# A nanobody against a Vibrio chalcone isomerase domain-containing protein

The surface this nanobody covered was built around a strand and turn rich in methionine, leucine and phenylalanine. Beside that greasy patch lay helices and loops bearing polar and charged side chains. The target was a chalcone isomerase domain-containing protein from Vibrio, possibly just one domain of it. All structures and binding outcomes here were computed, and none was measured.

Target sequence: MDMNKLMVIACLVWISSAANATQPSSNEWRGWATVGEAQLSMLFFDIYQSELLSPSGSYSVEQDVTPHPLALSITYQRDISQKQLLDATVDQWQKLGFNGTDTVLWADTLSTIFPDIEEGHNITYVTNGQQGQFFHADQASSSKLIGVIEDEAFNDAFLSIWLSPNTDYPKLRQGLIGNNR

Starting nanobody: EVQLQASGGGFVQPGGSLRLSCAASGYTGRIYVIGWFRQAPGKEREFVSAIITIYTDDTYYADSVKGRFTISRDNSKNTVYLQMNSLRAEDTATYYCAPYSGLDGSYDIDDFDYWGQGTQVTVSS

Numbering runs sequentially along each chain, without an antibody scheme. At the start, the binder's CDR2 lay across the target's M42 and F45, CDR3 covered L43 and F44 and reached K171, and CDR1 met the helix carrying D91 and Q92.

## Step 1: I54F + G105I

The binder's I54, in CDR2, rested against the target's M42, D87 and A88, while G105, in CDR3, only grazed S41. Under I54F + G105I, predicted binding was far worse. No reliable pose emerged. Both substitutions added bulk, so crowding was plausible, but neither could be blamed individually.

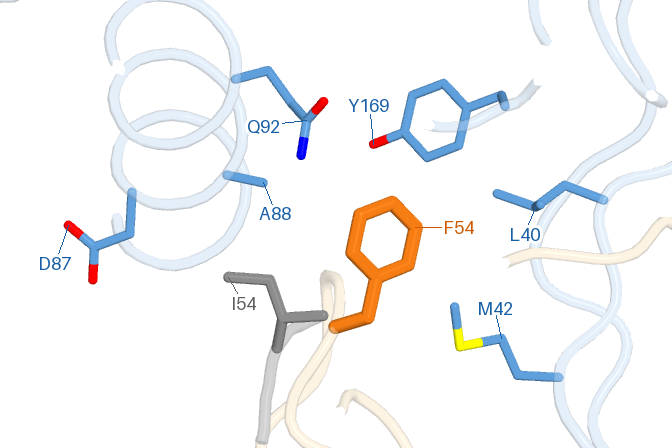
I54F near the target's M42, D87 and A88, with the old side chain gray, the new one orange and target residues blue. In every panel, a dashed line is a polar contact in that particular model; the text counts only contacts that most of the models share.

## Step 2: Y107P

Y107, in the binder's CDR3, lay against the target's L43 and F44. Relative to the starting design, Y107P was predicted to disfavor complex formation. Proline kept L43 but no longer reached F44. Losing that aromatic contact probably outweighed the hydrogen bonds gained from the binder's Y32 to K95 and from T56 to R78.

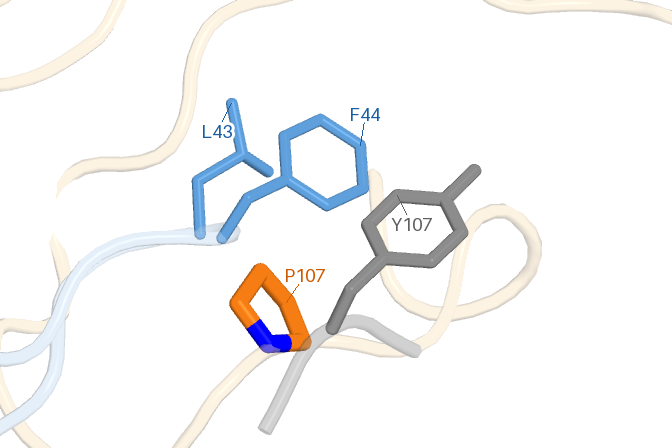
Y107P beside the target's L43 and F44.

## Step 3: Y32H

In CDR1, the binder's Y32 leaned on the target's D91 and hydrogen-bonded to both D91 and Q92. Once histidine took its place, the binder was expected to bind more loosely. H32 settled against M42 and Y169 instead, while the binder's I52 and L103 came off M42. The shorter ring apparently could not reproduce the tyrosine's bonds to the helix.

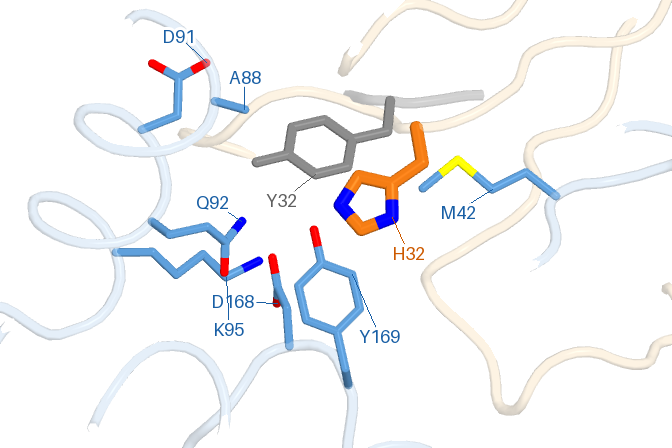
Y32H among the target's M42, D91, Q92 and Y169.

## Step 4: I54L

This substitution moved the branch point of the binder's I54, which touched the target's M42, D87 and A88. In the model, I54L left the binder worse at binding. Leucine kept M42 but traded the helix contacts for Y169, and the binder's Y55 and L103 lost M42. Since the two side chains are similarly greasy, shape was the likely issue.

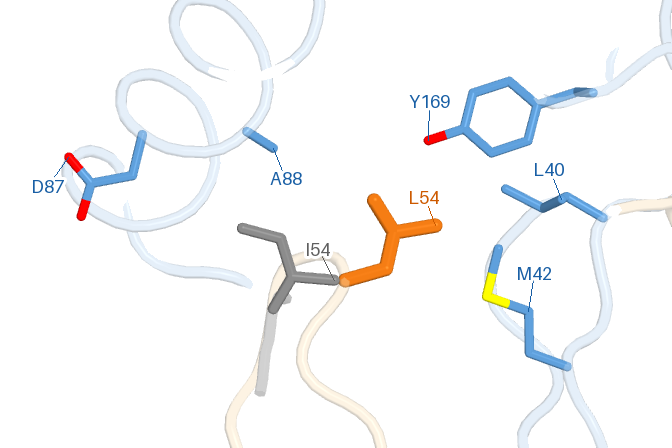
I54L with the target's M42, D87, A88 and Y169.

## Step 5: G105D

The binder's G105 had only a glancing contact with the target's S41. As far as predicted binding went, G105D was detrimental. The aspartate did form a salt bridge with K171, but the binder's Y32 lost D91 and Y55 lost M42. An exposed ion pair probably could not repay those disturbances.

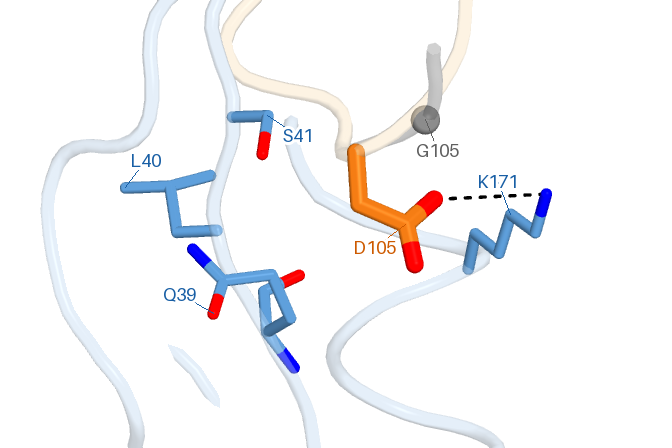
G105D near the target's S41 and K171.

## Step 6: T59L + S106Y

T59, in the binder's CDR2, just brushed the target's F45, and S106, in CDR3, did the same to L43. Against the target, the T59L + S106Y form was predicted to perform far worse than the starting design. It had no dependable pose, leaving no contacts to explain the result or separate the substitutions.

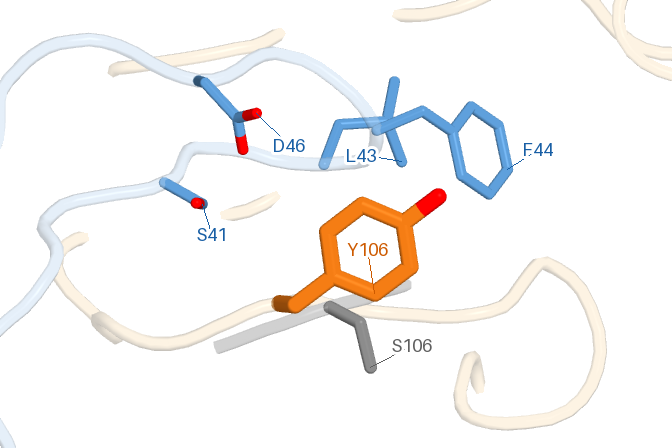
S106Y near the target's S41, L43 and F44.

## Step 7: Y27W

The binder's Y27, in CDR1, had no lasting contact with the target. Under Y27W, computed binding was worse. Tryptophan found no steady partner either, and the binder's R30 gained a salt bridge with D91. The contacts did not account for the decline.

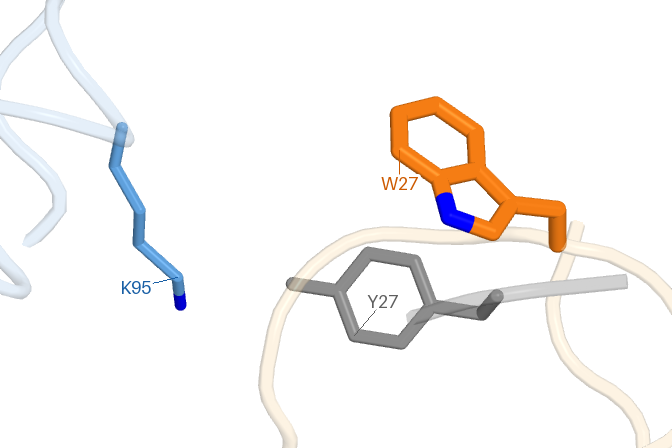
Y27W with the target's K95.

## Step 8: Y55I + F112E

The binder's Y55, in CDR2, nestled among the target's L40, M42, I47, I80 and A88, with a backbone hydrogen bond to Q84. F112, in CDR3, touched L43. Compared with the starting design, Y55I + F112E seemed to strongly disfavor the modelled complex. No convincing pose was found. Removing aromatic rings from both sides of the greasy patch was a plausible cause, though this step could not apportion the damage.

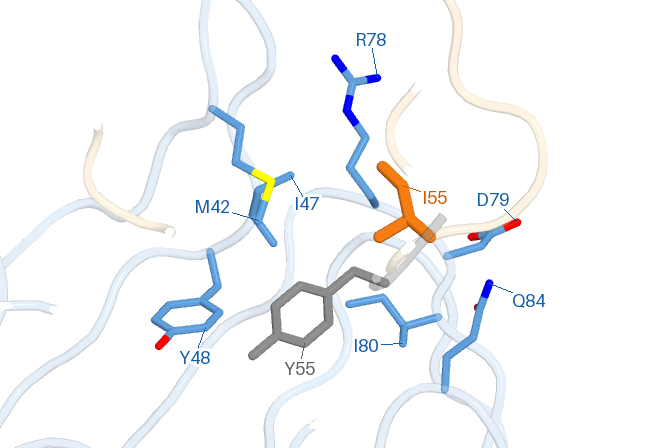
Y55I among the target's M42, I47, I80 and Q84.

## Step 9: G102N + Y107P

In the binder's CDR3, G102 skimmed the target's S41, and Y107 lay on L43 and F44. With G102N + Y107P, the binder was predicted to bind more tightly, and this became the best design so far. N102 only brushed K171, and P107 touched L43. Elsewhere, the binder's A50 gained F45, T56 gained R78, and L103 gained D168 while losing M42.

Because Y107P alone had fared worse, G102N made the difference in this background, although it was never tried by itself. Replacing a flexible glycine may have helped the proline-bearing loop settle.

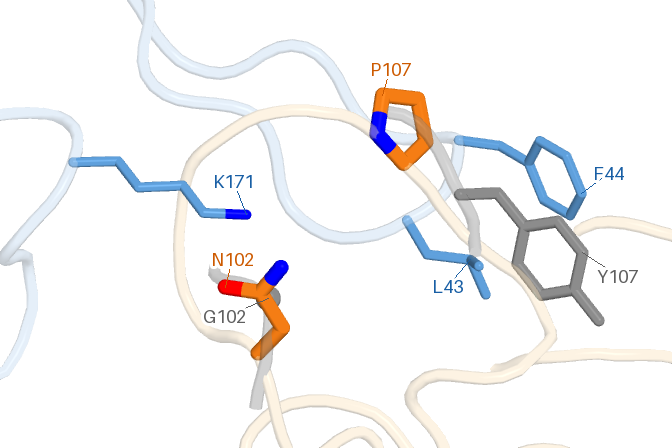
G102N + Y107P with the target's L43, F44 and K171.

## Step 10: F112E

The binder's F112 still rested on the target's L43. In the model, F112E left the binder much worse at binding than the best design so far. Glutamate made no steady contact, and the binder's Y32 lost D91 while Y100 lost M42. A charge is a poor partner for leucine, and the ring may also have supported CDR3. This substitution could have explained much of step 8, leaving the effect of Y55I unknown.

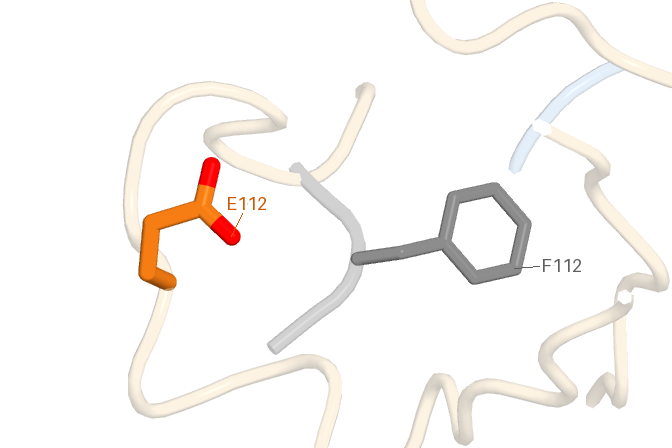
F112E, with the old binder laid onto the new pose and no target residue close enough to draw.

## Step 11: D58N

D58, in the binder's CDR2, lay against the target's F45 and formed a salt bridge with R78. For predicted binding, D58N was severely detrimental. Asparagine was barely in reach of either residue, and the binder's A50 and T56 lost their contacts with F45 and R78, respectively. With side-chain size nearly unchanged, the missing negative charge was the likely cause.

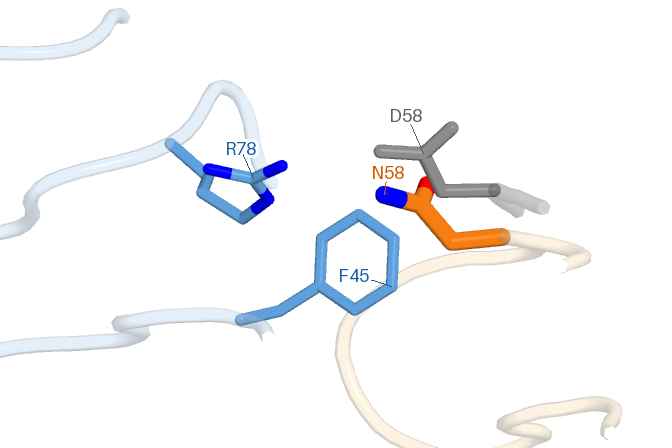
D58N beside the target's F45 and R78.

## Step 12: D57T

The binder's neighboring D57 made only fleeting contact with the target's Q84. The D57T form was predicted to perform worse than the best design so far. Threonine had no steady partner, while the binder's I52 lost M42, I54 lost A88 and Y32 no longer leaned on D91. The aspartate may have helped shape CDR2.

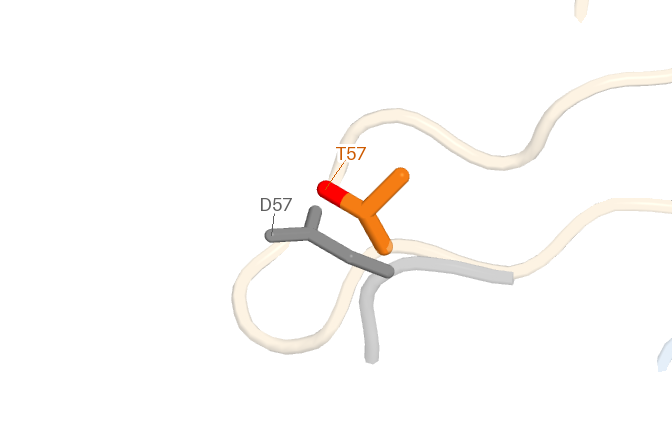
D57T, shown with the old binder superposed on the new pose, without any target residue near enough to draw.

## Step 13: D108F

D108, in the binder's CDR3, had no steady target contact. Under D108F, predicted binding was worse. The ring found no lasting partner, and among other shifts the binder's Y32 lost M42 and its hydrogen bond to Q92. The added hydrophobic surface apparently bought nothing and may have disturbed the loops.

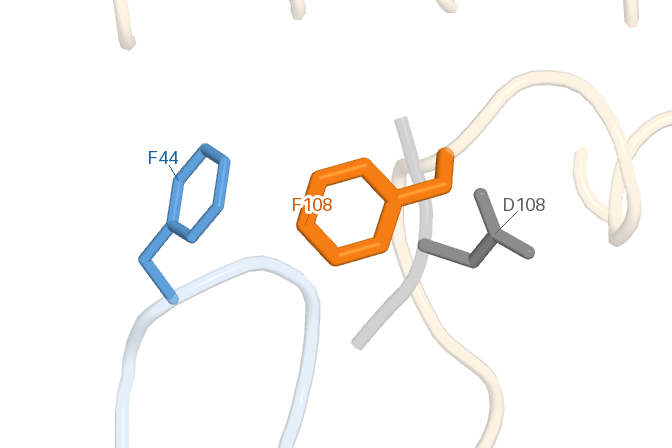
D108F with the target's F44.

## Step 14: I52L

In CDR2, the binder's I52 sat against the target's M42 and F45. Relative to the best design so far, I52L was predicted to favor complex formation, and it was carried forward. Leucine gave up M42, kept F45 and reached I47 and R78. The binder's V33 also gained F45, and T56 hydrogen-bonded to the backbone of D79. Branching farther from the backbone probably suited this side of the patch, enough to offset lost contacts at the binder's Y32, I54 and Y55.

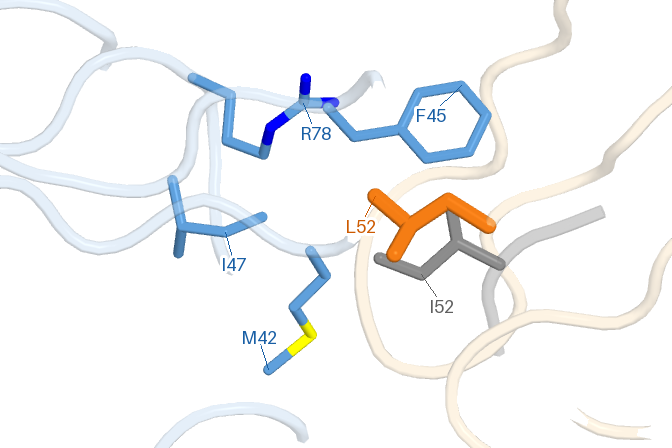
I52L among the target's M42, F45, I47 and R78.

## Step 15: I109L

The binder's I109, in CDR3, hovered at the edge of the target's L43 and F44. Once leucine was introduced, the binder was expected to bind more tightly, making this the best design so far. L109 sat against F44, and the binder's R30 gained a backbone hydrogen bond to D91, though it also approached the like-charged K83. Better coverage of the F44 ring was the likely benefit.

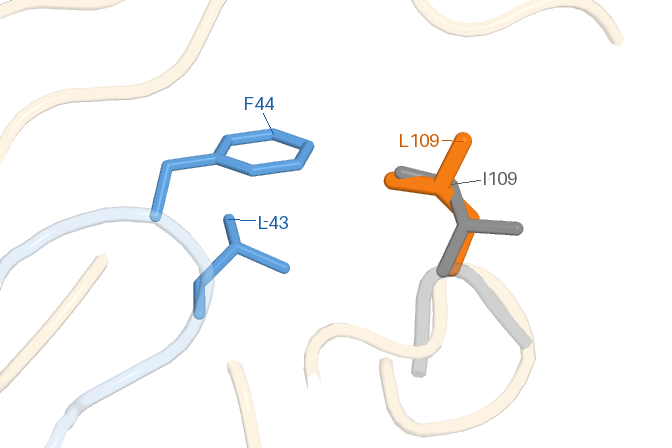
I109L beside the target's L43 and F44.

## Step 16: L52F + D108Y

The binder's L52 touched the target's F45, I47 and R78, while D108 now grazed L43. In the model, L52F + D108Y left the binder far worse at binding than the best design so far. No reliable pose remained. Phenylalanine may have overfilled the space at 52, but an aromatic ring at 108 had already fared poorly, so the blame could not be assigned.

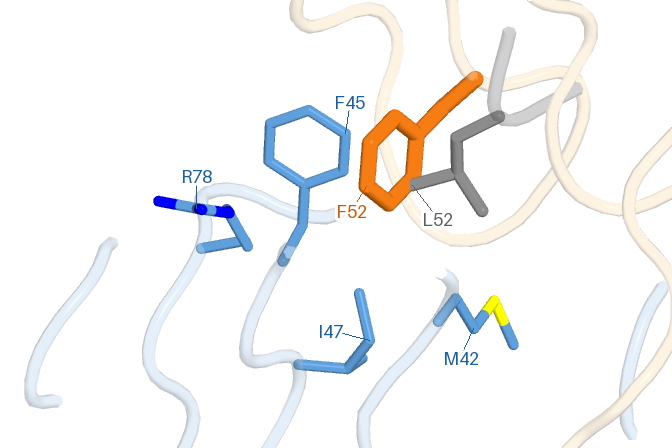
L52F among the target's M42, F45, I47 and R78.

## What the predictions favor

The best design overall came from step 15 and carried I52L + G102N + Y107P + I109L. Its interface was modelled with confidence, and its predicted binding was far better than at the start.

Final nanobody: EVQLQASGGGFVQPGGSLRLSCAASGYTGRIYVIGWFRQAPGKEREFVSAILTIYTDDTYYADSVKGRFTISRDNSKNTVYLQMNSLRAEDTATYYCAPYSNLDGSPDLDDFDYWGQGTQVTVSS

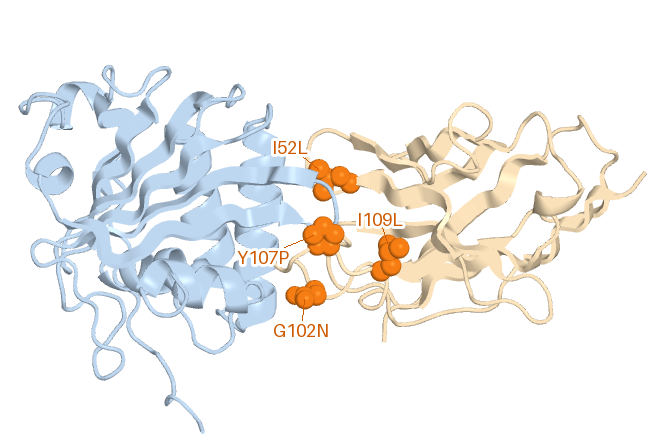
The final complex, with the target pale blue, the binder pale orange and side chains that differ from the start as orange spheres.

The predictions favored close hydrophobic cover over the target's L43, F44 and F45. On the binder, that meant leucine at 52 and 109 and phenylalanine at 112, with Y60 and Y100 also covering the patch. Isoleucine was preferred at 54, against the target's A88, and proline at 107 was favorable only alongside N102.

Around the rim, the model preferred the binder's Y32 for hydrogen bonds to D91 and Q92, and a negative charge at 58 facing R78. The binder's Y55, against I47 and I80, and D104, bonded to the backbone of K171 and L172, persisted but were never tested alone.

The changes to avoid, by these predictions, were neutralizing the binder's D58, putting an acid at 105 or 112, swapping D57 for threonine, and adding large rings at 27 or 108, where they found nothing to rest on.